Our target is an acyl carrier protein from Campylobacterales, or possibly one domain of it.

Target sequence: MDKENFKLLLKKANFNKRTFSQYLGLKYQSVNSWGNNGRNIPYWVESWLNLYIDNNRCKKIQEMLKDSGICK

Starting binder: LKKQLKFLKKDADGKDPEGLPPAAVAQMKQLIEEQLAGIKELKEIVKVLKKIAKNMKDKKEKKKAEKMIKQLEKEIKKLQ

The two are predicted to dock like this:
């Protein structure tokens, strides 16, 4: 994945590089260097962010159904 | 979700564990478990909604319920 797609996925997940690094226990300097000067973004990052985003979407759907009185 | 399960299977085998920190593995496993539970819950809600819609007498409300059920099934497919 490229640097711009990484930034886009971070935004969709309501992260920035600092909060993402804190959430996963990564060094900020490592996360900040991803996509710069031959530093590849780790292969798992895209899949992890997509999973997190999908999990948020699932929770949002559940909240909407709860507010409508359909579920607990 | 299947994509993420494949990533974890590869890492568990230890054949190509490049750059995946142990904390990230644990959180990814937790997210997968939460997602599976969420999908299961949404599927149960769909069953309940289908029973309610089947017994609705008001045509306008029945049509609204059926539309919501279709949209919810579509969202469940995206999560899988």
């Amino acid at each position: 994945m490229d640097k711009e797609n990484f930034k886009l996925l971070l935004k969709k997940a309501n992260f920035n590089k600092r909060t993402f690094s804190q959430y996963l226990g990564l060094k900020y300097q490592s996360v900040n260097s991803w996509g710069n000067n031959g530093r590849n973004i780790p292969y798992w990052v895209e899949s992890w962010l997509n999973l997190y985003i999908d999990n948020n979407r699932c929770k949002k759907i559940q909240e909407m159904l709860k507010d409508s009185g359909i579920c607990k | 979700l299947k994509k993420q399960l494949k990533f974890l299977k590869k890492d568990a085998d230890g054949k190509d564990p490049e750059g995946l920190p142990p904390a990230a593995v644990a959180q990814m496993k937790q997210l997968i478990e939460e997602q599976l539970a969420g999908i299961k819950e949404l599927k149960e809600i769909v069953k309940v909604l289908k029973k309610i819609a089947k017994n609705m007498k008001d045509k306008k409300e029945k049509k609204k319920a059926e539309k919501m059920i279709k949209q919810l099934e579509k969202e469940i497919k995206k999560l899988q």

Every structure and every effect on binding here comes from computation, and none from experiment.

With Ala23Arg, Ala24Glu, Gln35Tyr and Leu72Gln, the binder is expected to bind less tightly. In the starting design, our template, both alanines graze the target's Leu24, while Gln35 rests against its Asp54 and Leu72 against its Leu65. The mutant cannot be placed reliably, so we have no new contacts to inspect. Putting a charge near the target's Trp44 and Trp48, as Glu24 would, may be costly, but we cannot single it out. We keep the template.

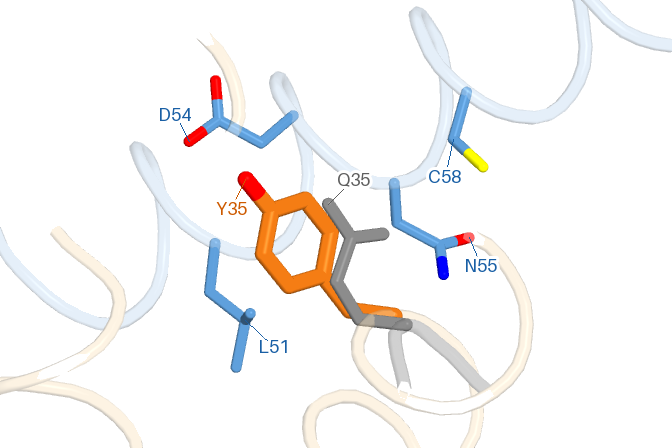
Gln35Tyr, laid onto the earlier design's pose, near target Leu51, Asp54, Asn55 and Cys58, with the old side chain gray, the new one orange and target residues blue. Each close-up shows one of several predicted models, with close polar atoms joined by dashes; the text goes by what most predictions agree on, which may be fewer bonds.

Swapping in Ala23Lys and Glu41Phe is predicted to make a stronger binder. Both changes are in the binder's second helix. Lys23 lies against the target's Leu24, which alanine hardly reached. Position 41 gives up a hydrogen bond to the target's Gln62 and lays a ring against that residue and Cys71. The binder's Leu31 also gains a backbone hydrogen bond to target Asn55. Both new side chains plausibly help by covering more surface, and this mutant becomes the template.

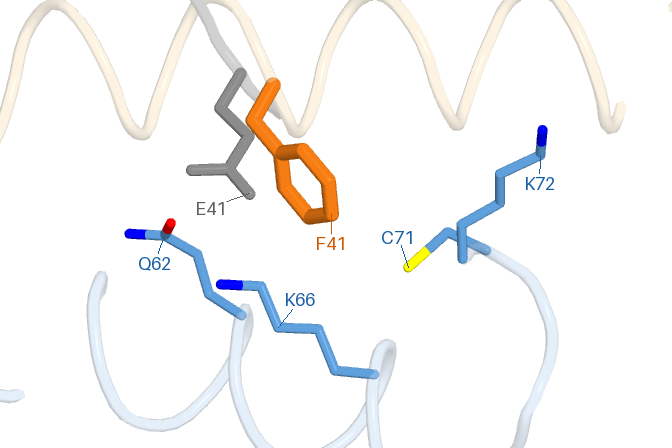
Glu41Phe beside target Gln62, Lys66, Cys71 and Lys72.

In the event of Gly38Gln, affinity will probably decrease. Gly38, in the second helix, just brushes the target's Cys58 and Gln62, and with glutamine there the complex has no dependable pose. This is a lone change, so the position itself matters. My inference is that the helix passes too close to the target to leave room for a long side chain. Glycine stays.

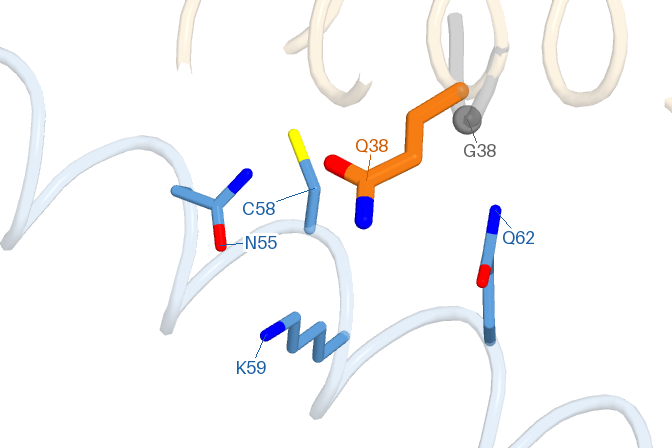
Gly38Gln near target Asn55, Cys58, Lys59 and Gln62.

The Gly19Leu, Met28His, Leu42Ile and Leu72Glu mutant is predicted to lose a great deal of affinity. In the template, Gly19 sits in a loop and hydrogen-bonds through its backbone to the target's Trp44. Met28 covers the target's Trp48 and Leu51, Leu42 its Ile61, and Leu72 its Leu65. The mutant's position is too uncertain to read. A stiffer loop, or polar groups on those greasy patches, could explain the loss, and we discard the set.

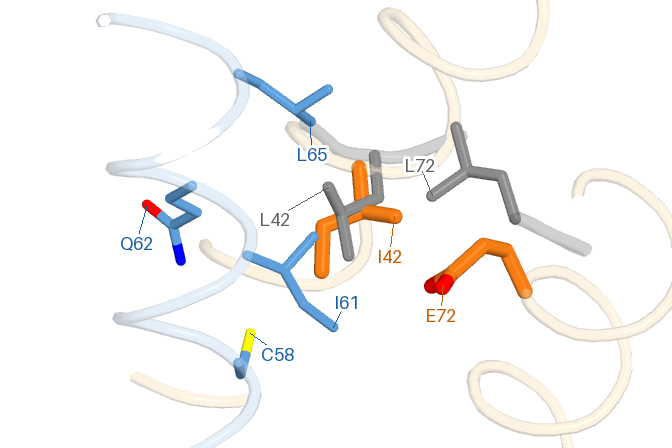
Leu42Ile and Leu72Glu near target Cys58, Ile61, Gln62 and Leu65.

By the model's reckoning, the Met28Ile, Glu34Tyr, Phe41Ile and Leu79Ala mutant is a far weaker binder than the template. Again no trustworthy pose emerges, but consider what is removed. Glu34 makes a salt bridge with the target's Lys59, which tyrosine cannot do. Leu79 reaches the target's Asp54 and Cys58, probably too far for alanine. Isoleucine, branched close to the backbone, may fit poorly where Met28 and Phe41 met the target. We carry none of these forward.

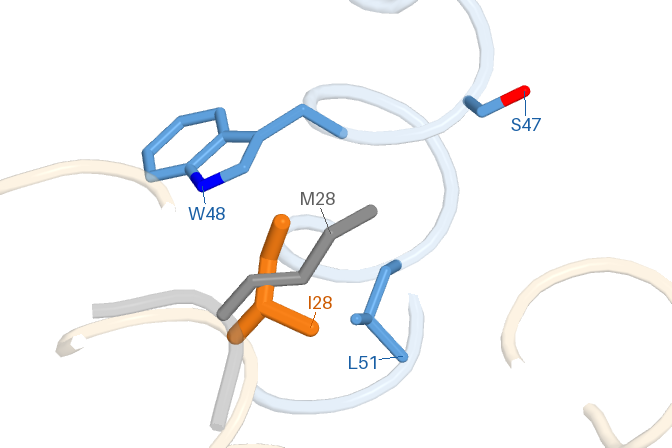
Met28Ile near target Ser47, Trp48 and Leu51.

With Leu1Ser, Gln4Arg, Phe7Met and Leu42Tyr, we expect much weaker binding. Leu1 only skims the target's Leu51, but the first helix does more: Gln4 hydrogen-bonds to the backbone of target Ser47, and Phe7 leans on target Tyr43 and Ser47. Losing that ring could hurt, as could squeezing a tyrosine in where Leu42 meets target Ile61. With no reliable pose for the mutant, these remain guesses, and the template stands.

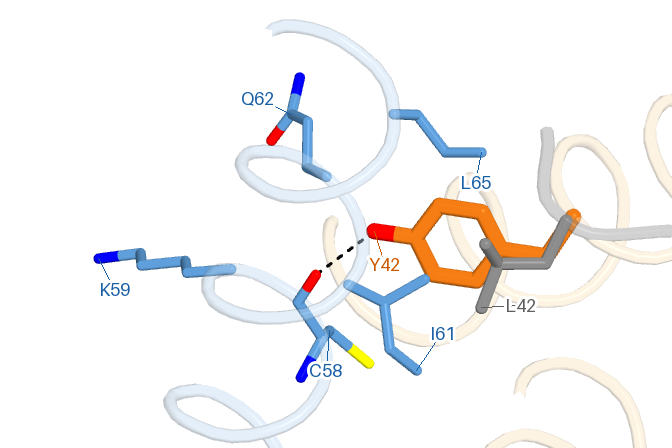
Leu42Tyr near target Cys58, Lys59, Ile61, Gln62 and Leu65.

Swapping in Leu20Phe should, by prediction, strengthen binding. Leucine in this loop touches the target's Trp44, whereas phenylalanine reaches both Trp44 and Trp48. The binder's Ala24 also settles against the target's Leu24. Here we can credit a single change, and the likely reason is that a broad, flat ring suits a surface built from aromatic side chains. Phe20 joins the template.

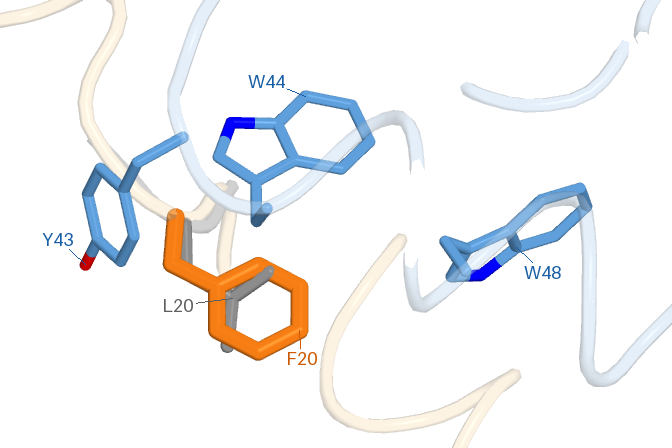
Leu20Phe beside target Tyr43, Trp44 and Trp48.

In the event of Leu72Gly and Glu75His, affinity will probably fall sharply. Both sit in the third helix. Glycine loses the leucine's contact with the target's Leu65. Histidine still touches the target's Ile61 and Arg57, but the glutamate's salt bridge to that arginine is gone, as is the backbone bond from binder Leu31 to target Asn55. So a hydrophobic contact and a charge pair disappear together, and glycine may loosen the helix too. We keep Leu72 and Glu75.

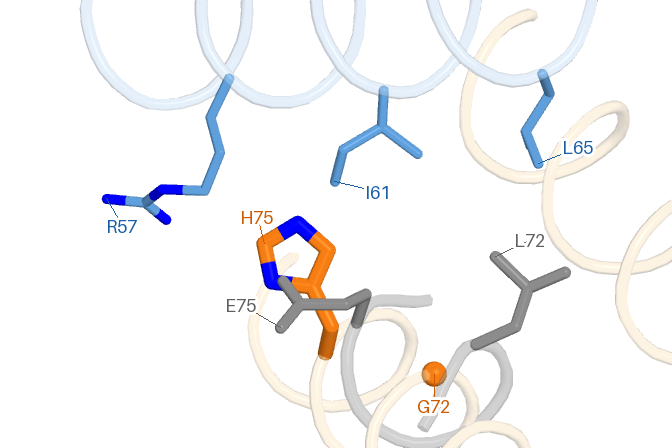
Glu75His and Leu72Gly near target Arg57, Ile61 and Leu65.

The Pro17Ser, Leu31Met and Gln35Met mutant gains affinity in the prediction. Position 17 makes no lasting contact either way. Met31 keeps the leucine's contacts with target Leu51, Tyr52 and Asn55 and adds Trp48, while Met35 spreads over target Leu51, Asp54 and Asn55. Both positions lose their hydrogen bonds to Asn55, though the binder's Glu34 picks one up. Binder Gln27 loses its bond to target Tyr23, and Glu75 its bridge to target Arg57. Flexible, nonpolar side chains may fill this central patch well enough to outweigh those losses. All three changes enter the template.

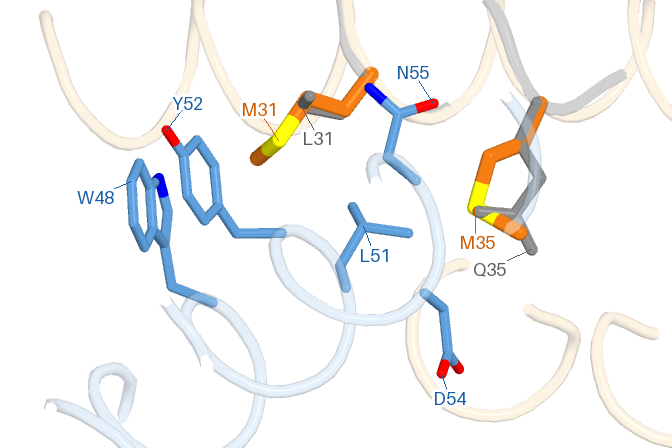
Leu31Met and Gln35Met beside target Trp48, Leu51, Tyr52, Asp54 and Asn55.

By the model's reckoning, the Asp11His, Glu18Pro, Ile32Val and Lys78Asp mutant is a stronger binder than the template. Look at the target's Tyr43: His11 rests against it where aspartate made a hydrogen bond, and Pro18 bonds to it through the backbone, perhaps because proline steadies the loop. Val32 draws back from target Leu51, and Asp78 loses a faint touch on target Asp54. Elsewhere, binder Gln27 bonds to target Trp48, Phe41 reaches target Lys66, and the Glu75 salt bridge returns, while binder Pro21 and Ala24 give up some contact. We cannot divide the credit, and we adopt the whole set.

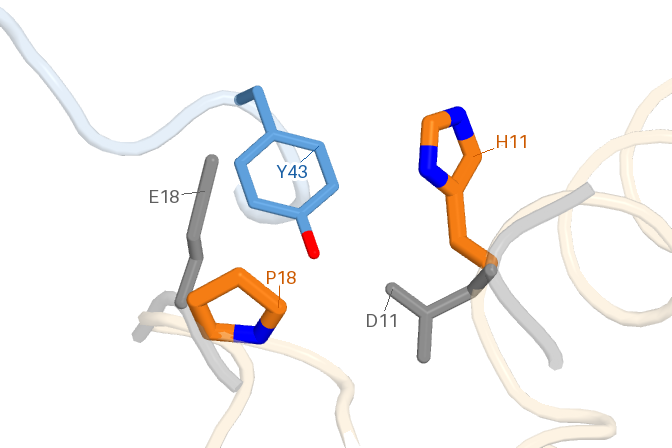
Asp11His and Glu18Pro beside target Tyr43.

With Lys23Arg, the binder is expected to bind about as tightly as before. Arginine lies on the target's Leu24 as lysine does and adds a hydrogen bond to the backbone of target Tyr23, while binder Phe41 slips off target Lys66. Either long, basic side chain seems to serve, which suggests that arginine was not the trouble in our first mutant. We stay with lysine.

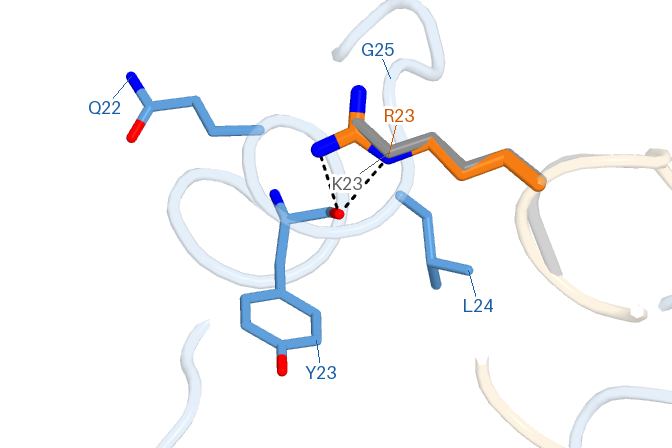
Lys23Arg near target Gln22, Tyr23, Leu24 and Gly25.

Swapping in Leu1Tyr, Ile39Tyr, Leu42Ile and Leu72Thr is predicted to leave a much weaker binder. Tyr1 gains a backbone hydrogen bond to the target's Asp54, and Tyr39, like isoleucine, only grazes its Cys58. Ile42 extends from target Ile61 to Gln62 and Leu65, and Thr72 still meets Leu65. These contacts do not explain the loss. Threonine and isoleucine both favor helices less than leucine does, which might contribute. The template is unchanged.

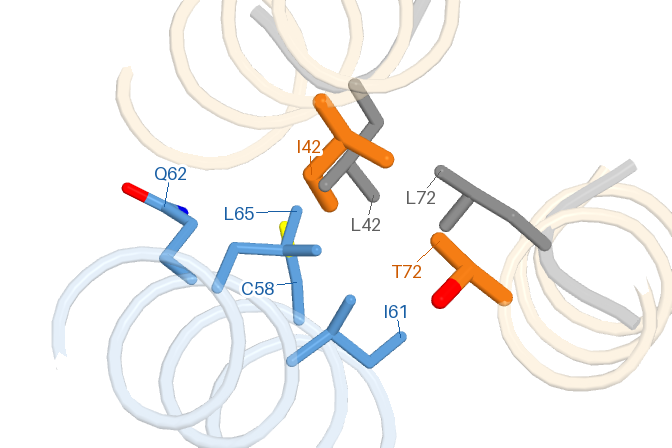
Leu42Ile and Leu72Thr near target Cys58, Ile61, Gln62 and Leu65.

In the event of Met31Phe and Ile52Met, affinity will probably stay about where it is. Phe31 touches the same target residues as methionine: Trp48, Leu51, Tyr52 and Asn55. Binder position 52 stays clear of the target with either side chain. The central patch apparently accepts a ring as readily as a flexible chain, and we keep Met31 and Ile52.

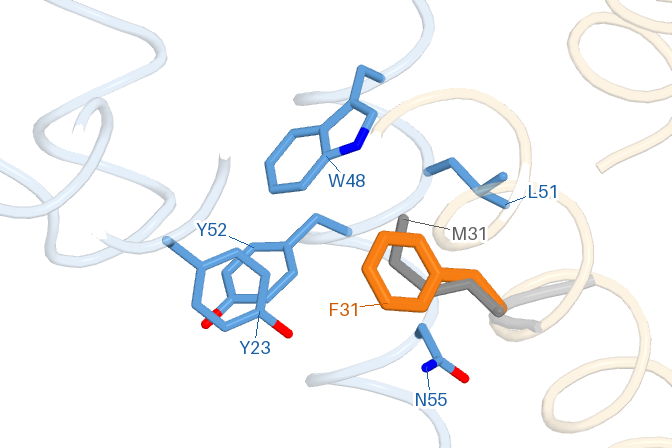
Met31Phe near target Tyr23, Trp48, Leu51, Tyr52 and Asn55.

The Phe20Gln, Pro21Asn, Ile39Met and Ile52Thr mutant is predicted to lose much of its affinity. Phe20 lies against the target's Tyr43 and Trp44 in the template, and glutamine holds on to neither. Asn21 keeps the proline's contact with Trp44, but binder Gln27 comes away from target Tyr23. Positions 39 and 52 contribute little contact before or after. Since phenylalanine helped on its own, I suspect the missing ring most, though this mutant does not isolate it. We drop these changes.

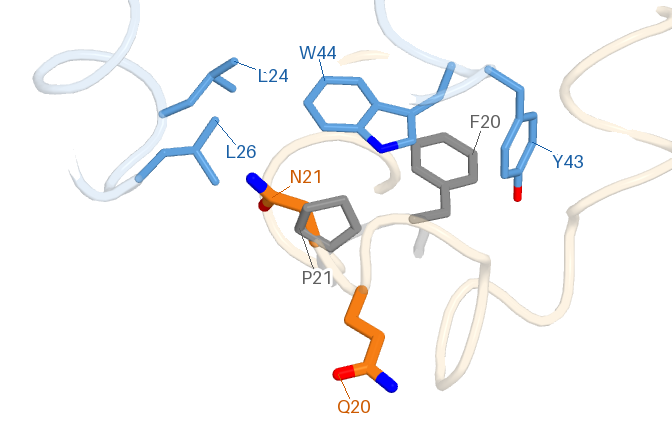
Pro21Asn and Phe20Gln near target Leu24, Leu26, Tyr43 and Trp44.

By the model's reckoning, the Phe7Asp and Met31Gln mutant is far weaker than the template. Asp7 hydrogen-bonds to the target's Ser47 but abandons its Tyr43 and Trp44. Gln31 keeps target Leu51 and Tyr52 and loses Trp48 and Asn55. Binder Gln27 and Leu72 lose contacts too, while Pro21 and Ala24 gain some. New hydrogen bonds seem poor payment for uncovering aromatic surface, so Phe7 and Met31 stay.

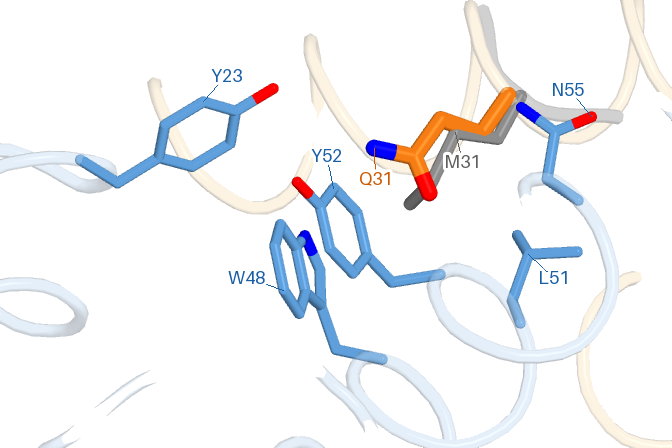
Met31Gln near target Tyr23, Trp48, Leu51, Tyr52 and Asn55.

With Lys23Phe, Met35Tyr and Leu79Val, the binder is expected to bind far less tightly. Phe23 still meets the target's Leu24. Tyr35 keeps target Asp54 and Asn55, adding Cys58 and a backbone bond to Asn55, while the shorter Val79 leaves Asp54 and Cys58 for target Arg57. Meanwhile the binder's Gln27 loses its hydrogen bonds to target Tyr23 and Trp48. The new rings may nudge the second helix out of place, though that is only an inference. We keep the template.

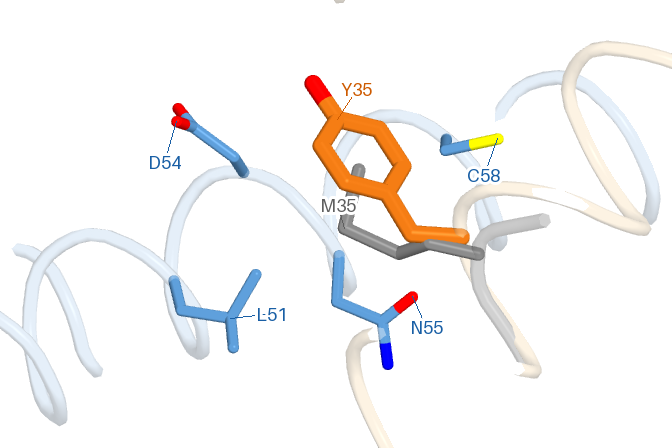
Met35Tyr near target Leu51, Asp54, Asn55 and Cys58.

The best design overall is therefore that template, predicted with a confident interface to bind far better than the start. It carries Asp11His, Pro17Ser, Glu18Pro, Leu20Phe, Ala23Lys, Leu31Met, Ile32Val, Gln35Met, Glu41Phe and Lys78Asp.

Final binder: LKKQLKFLKKHADGKDSPGFPPKAVAQMKQMVEEMLAGIKFLKEIVKVLKKIAKNMKDKKEKKKAEKMIKQLEKEIKDLQ

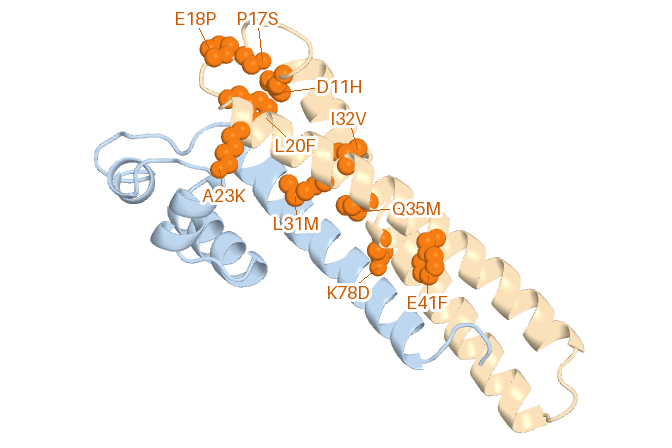
The whole final complex, with the target pale blue, the binder pale orange and side chains that differ from the start as orange spheres.

So what does this target want? The predictions favor aromatic rings at binder positions 7 and 20, against the target's Tyr43 and Trp44, with Pro18 and Gly19 offering backbone hydrogen bonds. Over the target's Trp48, Leu51, Tyr52 and Asn55, they favor large nonpolar side chains: methionine at binder positions 28 and 35, and methionine or phenylalanine at 31. Further along, binder Phe41 covers target Gln62 and Lys66, and Leu42, Ile45 and Leu72 cover target Ile61 and Leu65, with Leu79 against target Asp54 and Cys58.

Polar side chains are favored where they have partners: binder Gln27 with target Tyr23 and Trp48, Glu34 with target Asn55 and Lys59, and Glu75 with target Arg57. Binder position 23 takes lysine or arginine.

The predictions argue against crowding binder position 38, where glycine beats glutamine. They also disfavor polar replacements at 7, 20 and 31, tyrosine at 35, and giving up the leucines at 42, 72 and 79, although each of those was tested only alongside other changes.